Interviewer: Which surface does this nanobody cover on its target, a DUF1330 domain-containing protein from Gordonia sp.? Both chains are numbered sequentially, without antibody numbering.

Target: MELCCLIWATQGNAEGATEYEDEVLALLPDYGGEVVARAIGPGLDDMPHETQFLRLPDQQSLDAYLGDPRRLELNDQREELIERTIVYPVRVTGHR

Starting nanobody: EVQLVESGGGLVQAGGSLRLSCVASGIEIWAQNFAWYRQPPGNERDWVATIKRRGTEYADSVKGRFTVSRDNAKNTLYLQMNSLEPEDTATYYCWDIDLNIWGQGTLVTVSS

Predicted structure:
């Protein structure tokens, strides 16, 4: 399954949000997942700070990733750093 | 296309219970914020509860009687309504706060 994740940082926390995302995305391989692509931008008012394309084997692997104790330990930090997240299923295509 | 579809409404006697469901398609609910609203007949929509990624909030009129939850595996939100009163009669809506998308609603009628 392939997902697009749009992420907005809270005011003044763009760097902290990126660091949080570094930590949670590093867990994906344990669940057979990968970051296909990750774009980090300036985070304008109506544009996301990060756009991520993720790939995981199935819904069960996604659910396990979301329930990982290492992610759950970071929940308080996430509440301070992340203002808004939108996740939706996509089909990632190649570019050449 | 993103859709929210409510179900589980119906006729129930005062003091009874119902569980409403809101099934999402076209988005993953686990990272987003949602709310339940209700519209009594002939009135405007009133806030019932908010379910954030972490934490929940309730209107005073439903606190202690209603509980919100989510099941990420089923991409579904729930509103558990207990100790129902005739004033709870309304069409109930789920709302994706982040996308500003509403479901079509499910009718709950509480008879005295």
């Amino acid at each position: 399954m392939e997902l697009c994740c749009l992420i907005w940082a809270t005011q003044g926390n763009a760097e902290g949000a990126t660091e949080y995302e570094d930590e949670v995305l590093a867990l994906l391989p344990d669940y057979g997942g990968e970051v296909v692509a990750r774009a980090i931008g300036p985070g304008l008012d109506d544009m996301p700070h990060e756009t991520q394309f993720l790939r995981l084997p199935d819904q069960q692997s996604l659910d396990a990733y979301l329930g990982d104790p290492r992610r759950l330990e970071l929940n308080d930090q996430r509440e301070e750093l992340i203002e808004r997240t939108i996740v939706y299923p996509v089909r990632v295509t190649g570019h050449r | 296309e993103v859709q929210l579809v409510e179900s589980g409404g119906g006729l129930v006697q005062a003091g009874g219970s119902l569980r409403l469901s809101c099934v999402a398609s076209g988005i993953e609910i686990w990272a987003q914020n949602f709310a339940w609203y209700r519209q009594p007949p002939g009135n405007e929509r009133d806030w019932v509860a908010t379910i954030k990624r972490r934490g929940t909030e309730y209107a005073d009129s439903v606190k202690g009687r209603f509980t919100v939850s989510r099941d990420n595996a089923k991409n579904t939100l729930y509103l558990q309504m207990n100790s129902l009163e005739p004033e709870d009669t309304a069409t109930y809506y789920c709302w994706d706060i982040d996308l500003n998308i509403w479901g079509q609603g499910t009718l709950v009628t509480v008879s005295s």

Designer: It covers the target's strand around R84 to V87 and neighbouring helices bearing L66, N75, R78 and E79. All structures and binding effects here are computed and would need confirming by experiment.

Interviewer: What does E28P/W30F/G55S do to the binder?

Designer: It ranks lower, with no reliable pose. In the parent sequence, E28 shares a backbone hydrogen bond with target V87, W30 lies against target L66 and V87, and G55 has no steady contact. Proline may disturb the backbone pairing, but the replacements can't be judged separately.

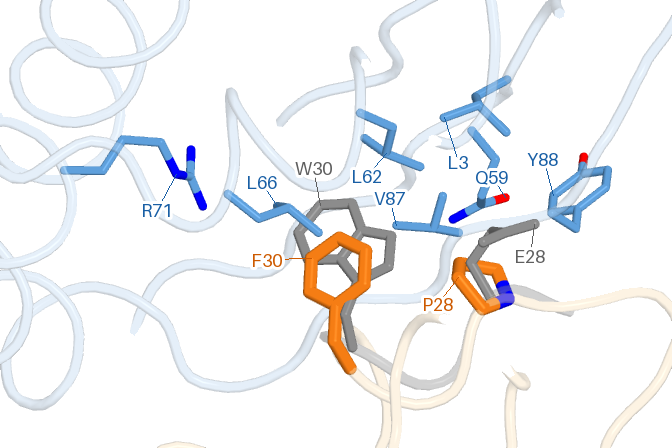
E28P/W30F overlaid on the earlier pose near target L66 and V87, with old side chains gray, new ones orange and target residues blue. Dashes in these pictures mark polar contacts in a single prediction; only those that persist from model to model count as bonds in the text.

Interviewer: And Q32S/R54N?

Designer: The ranking is about level, so the parent sequence stays. Position 32 only grazes the target either way. N54 still meets target N75 and E79 but loses arginine's salt bridge to D76, while binder A31 gains contact with target V87. That bridge may be dispensable.

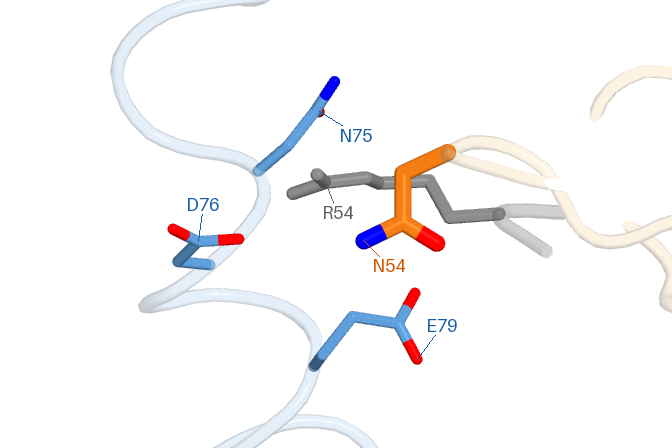
R54N beside target N75, D76 and E79.

Interviewer: What about A31S alone?

Designer: It is predicted to weaken binding. A31 rests against target T85, and with serine the placement becomes uncertain. A hydroxyl may fit poorly where the methyl sat.

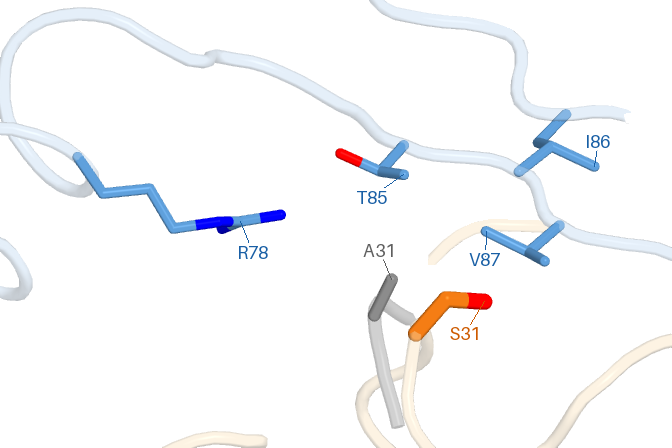
A31S near target R78, T85 and V87.

Interviewer: How does G26H/I27K/E28I fare?

Designer: It ranks far lower. G26 and I27 only brush the target around Y88 and P89, while E28 touches target L3 and V87. The variant has no dependable pose, so any of these CDR1 replacements could be responsible.

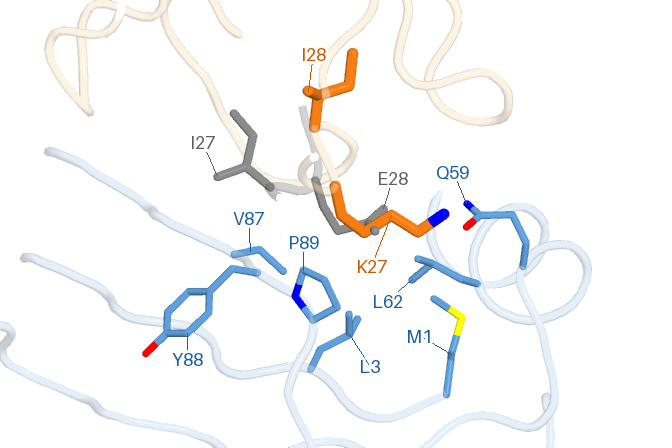
E28I and I27K overlaid on the earlier pose near target L3, V87 and Y88.

Interviewer: And I27M/R54K/D98S?

Designer: That is a much poorer predicted binder, without a settled pose. Lysine keeps the charge at 54, but serine removes the CDR3 aspartate that lies against target R84 and hydrogen-bonds to it through backbone. That loss is a possible cause, though it isn't isolated.

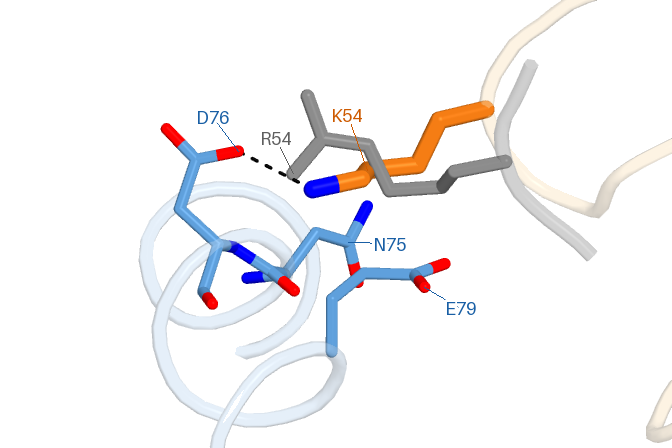
R54K beside target N75, D76 and E79.

Interviewer: What comes of E28V/Q32L?

Designer: Predicted binding diminishes sharply, and the docking is uncertain. E28 pairs with the backbone of target V87, and Q32 skims the same strand. Making both hydrophobic might seem to suit that stretch, and the contacts don't explain the drop.

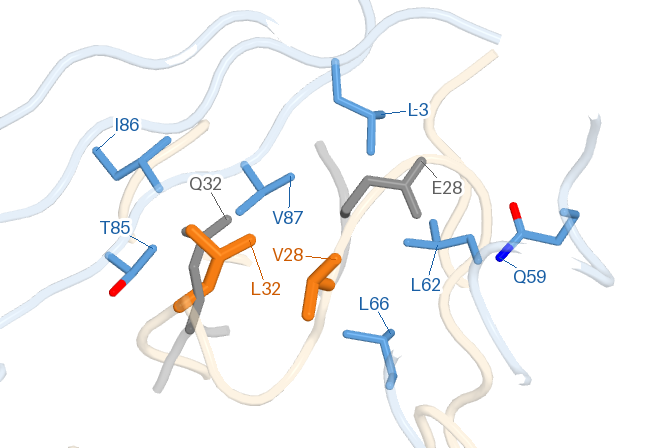
E28V/Q32L near target L3, T85, I86 and V87.

Interviewer: How about W30Y/L99I?

Designer: It is expected to be a far weaker binder, with no clear placement. W30 covers target L66 and V87, and L99 meets target I86. A smaller ring and different branching could each loosen that nonpolar fit.

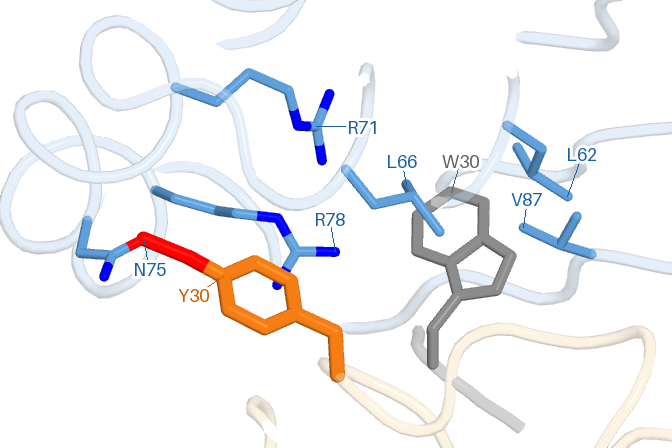
W30Y near target L66, R71 and V87.

Interviewer: And I27R/R54N?

Designer: It ranks much lower and lacks a trustworthy pose. N54 was tolerated alongside S32, so suspicion falls on R27, which puts a long, charged side chain where isoleucine lightly touched target V87 to P89.

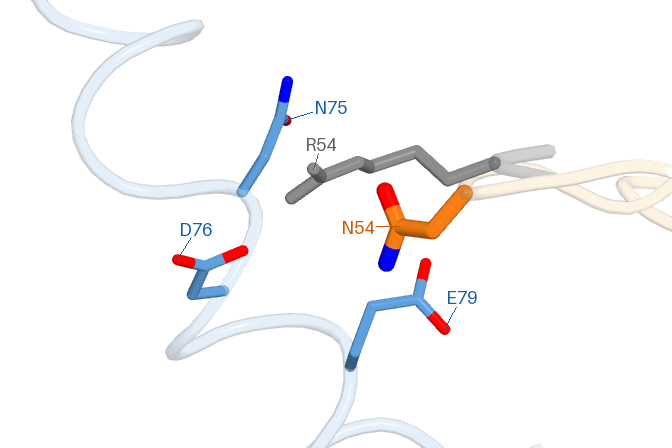
R54N overlaid on the earlier pose beside target N75, D76 and E79.

Interviewer: What happens with R53Y?

Designer: It is predicted to strengthen binding and becomes the parent sequence. In CDR2, R53 formed a salt bridge with target E79 but sat close to the like-charged R78. Tyrosine still lies against R78 and hydrogen-bonds to target R71 and N75. Relief of the repulsion probably contributes.

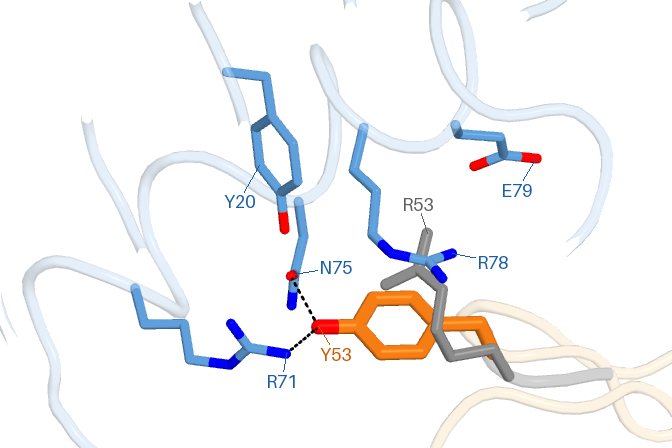
R53Y among target R71, N75, R78 and E79.

Interviewer: What does Y53E/L99I do from there?

Designer: It ranks far lower, with no convincing pose. It gives up the tyrosine that bonded to target R71 and N75 and reshapes the side chain on target I86. L99I has now appeared in two large drops, though never alone.

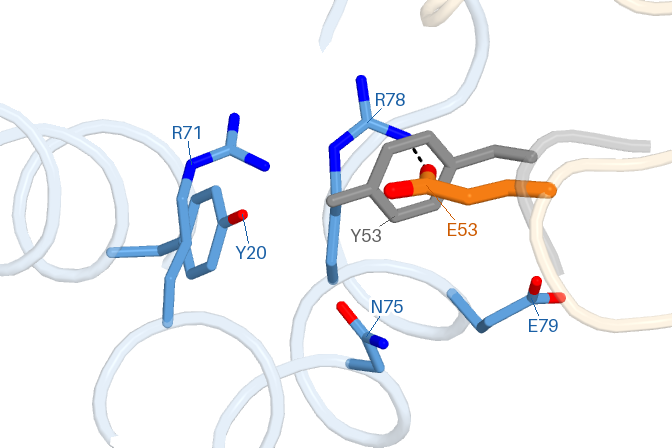
Y53E among target R71, N75, R78 and E79.

Interviewer: And W30F/Y53R?

Designer: This is a much poorer predicted binder, and its position is unresolved. It restores the positive charge that sat beside target R78 and shrinks the ring that covered target L66 and V87. Both could cost something.

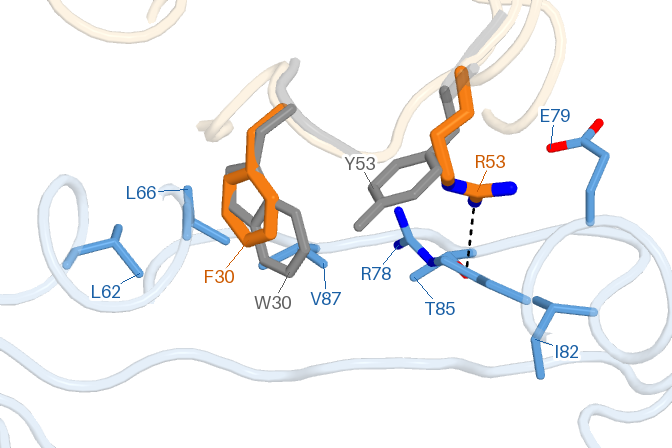
W30F/Y53R near target L66, R78, E79 and V87.

Interviewer: What about I27V/R54W?

Designer: It is predicted to weaken binding greatly. Valine trims a marginal contact with the target strand, and tryptophan replaces the arginine that touched target N75 and bridged to D76. Without a credible pose, the cause is unclear.

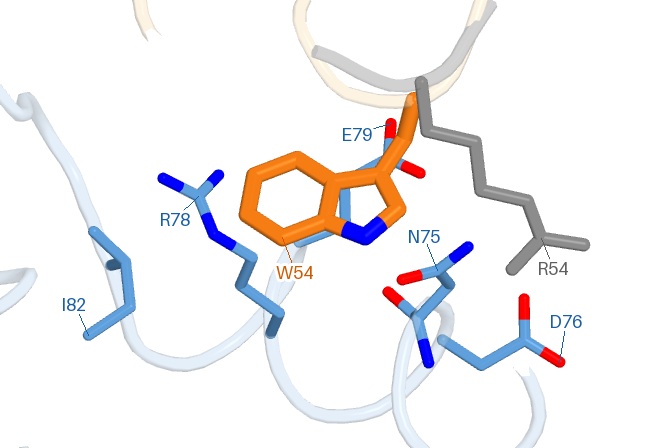
R54W overlaid on the earlier pose near target N75, D76 and E79.

Interviewer: How does N33Y do?

Designer: It ranks lower. N33 grazes target E83, whereas tyrosine grazes target R78 and E79. The extra bulk gains no firm contact, and such faint ones don't explain the decline.

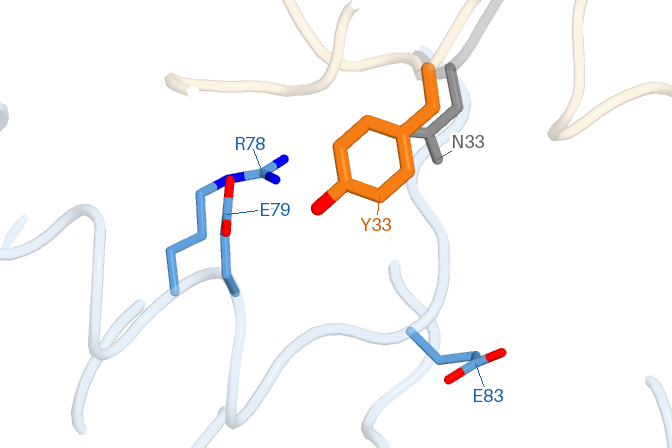
N33Y near target R78, E79 and E83.

Interviewer: And A31G?

Designer: It is expected to be a much weaker binder, with an uncertain pose. Glycine removes the methyl resting on target T85 and may loosen the loop in this sequence.

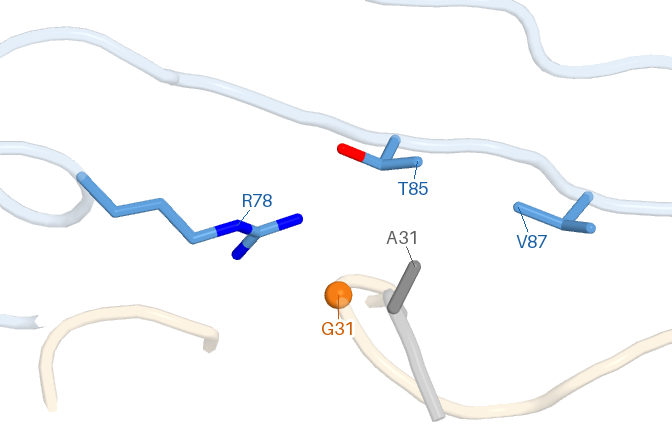
A31G near target R78, T85 and V87.

Interviewer: What does I27V/E28L/A31G give?

Designer: A better predicted binder, and the new parent sequence. L28 keeps the backbone bond and contact with target V87 but leaves L3, while V27 and G31 touch the target only lightly. Binder W30 gains target R71, and binder Y53 settles against target N75 while losing its bond to R71. Since A31G alone ranked far lower, the loop may be adjusting as a unit, and no single replacement earns the credit.

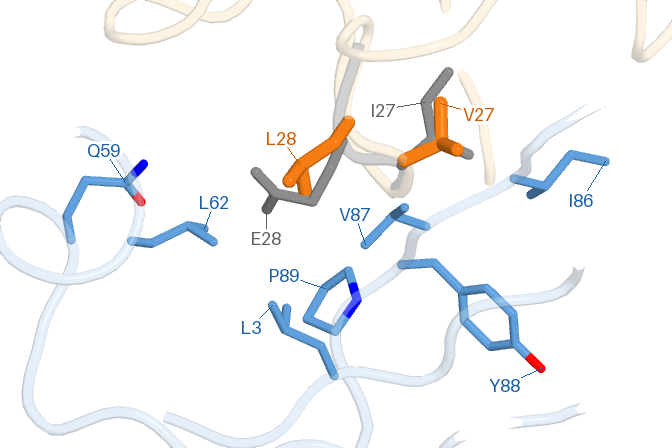
E28L and I27V near target L3, I86, V87 and Y88.

Interviewer: And Y53E/R54W in that background?

Designer: The pair is predicted to boost binding and is carried forward. E53 trades tyrosine's contacts with target N75 for a salt bridge to R78. W54 gives up the bridge to target D76 and spreads across N75, R78 and E79, while binder W30 also reaches target R78. An acid and aromatic rings plausibly complement that arginine's charge and flat face. Both replacements appeared in much lower-ranked rounds, so context seems to matter.

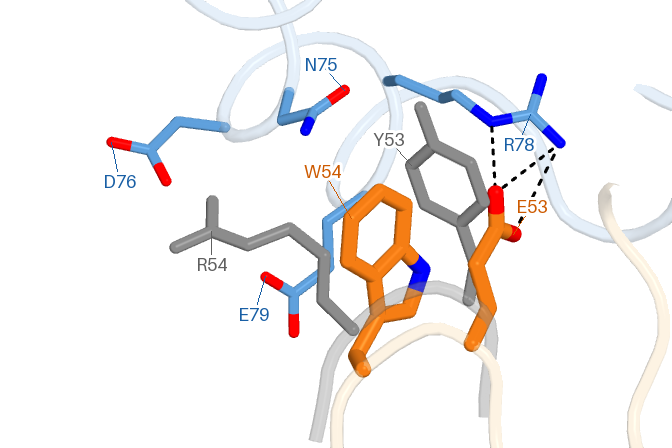
Y53E/R54W beside target N75, D76, R78 and E79.

Interviewer: What about W30Y by itself?

Designer: It ranks lower. W30 spans target L66, R71, R78, T85 and V87. Tyrosine keeps L66 and R78 and hydrogen-bonds to R71, but loses T85 and V87. The smaller ring apparently can't reach both helices and strand.

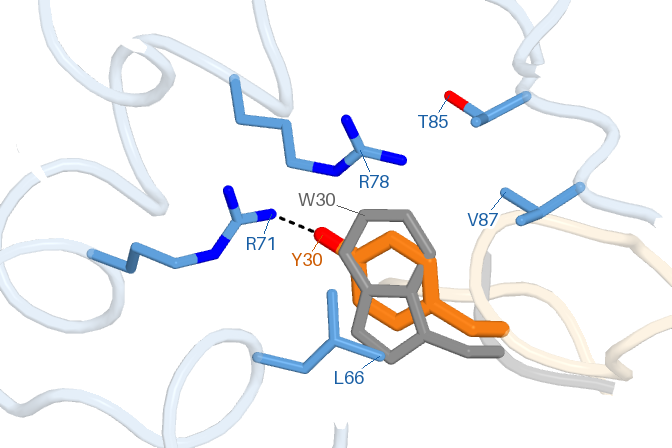
W30Y among target L66, R71, R78, T85 and V87.

Interviewer: Which design comes out best overall?

Designer: The one carrying I27V/E28L/A31G/Y53E/R54W. It ranks far higher than the start and has a confidently predicted interface.

Its sequence: EVQLVESGGGLVQAGGSLRLSCVASGVLIWGQNFAWYRQPPGNERDWVATIKEWGTEYADSVKGRFTVSRDNAKNTLYLQMNSLEPEDTATYYCWDIDLNIWGQGTLVTVSS

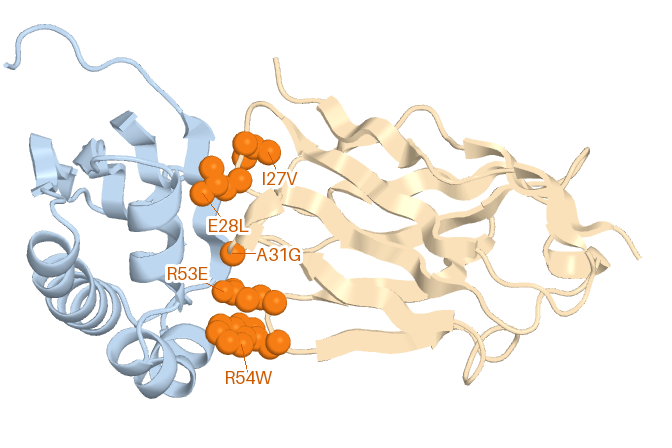
The final complex, with the target pale blue, the binder pale orange and side chains that differ from the start as orange spheres.

Interviewer: So what does this target want from a binder?

Designer: The predictions favor tryptophan at binder position 30, linking the target's helices to its strand. Along that strand, they favor keeping binder L28's backbone bond to V87, binder Q32 and L99 against I86, and binder D98 at R84, though none of these is tested alone. Around target R78, they favor an acid at binder position 53 together with a broad aromatic at 54.

They disfavor a positive charge at 53, a smaller ring at 30, serine at 31 and tyrosine at 33, and less certainly a positive charge at 27 or isoleucine at 99. Glycine at 31 is favored only together with V27 and L28, so neighbouring replacements are best judged in combination.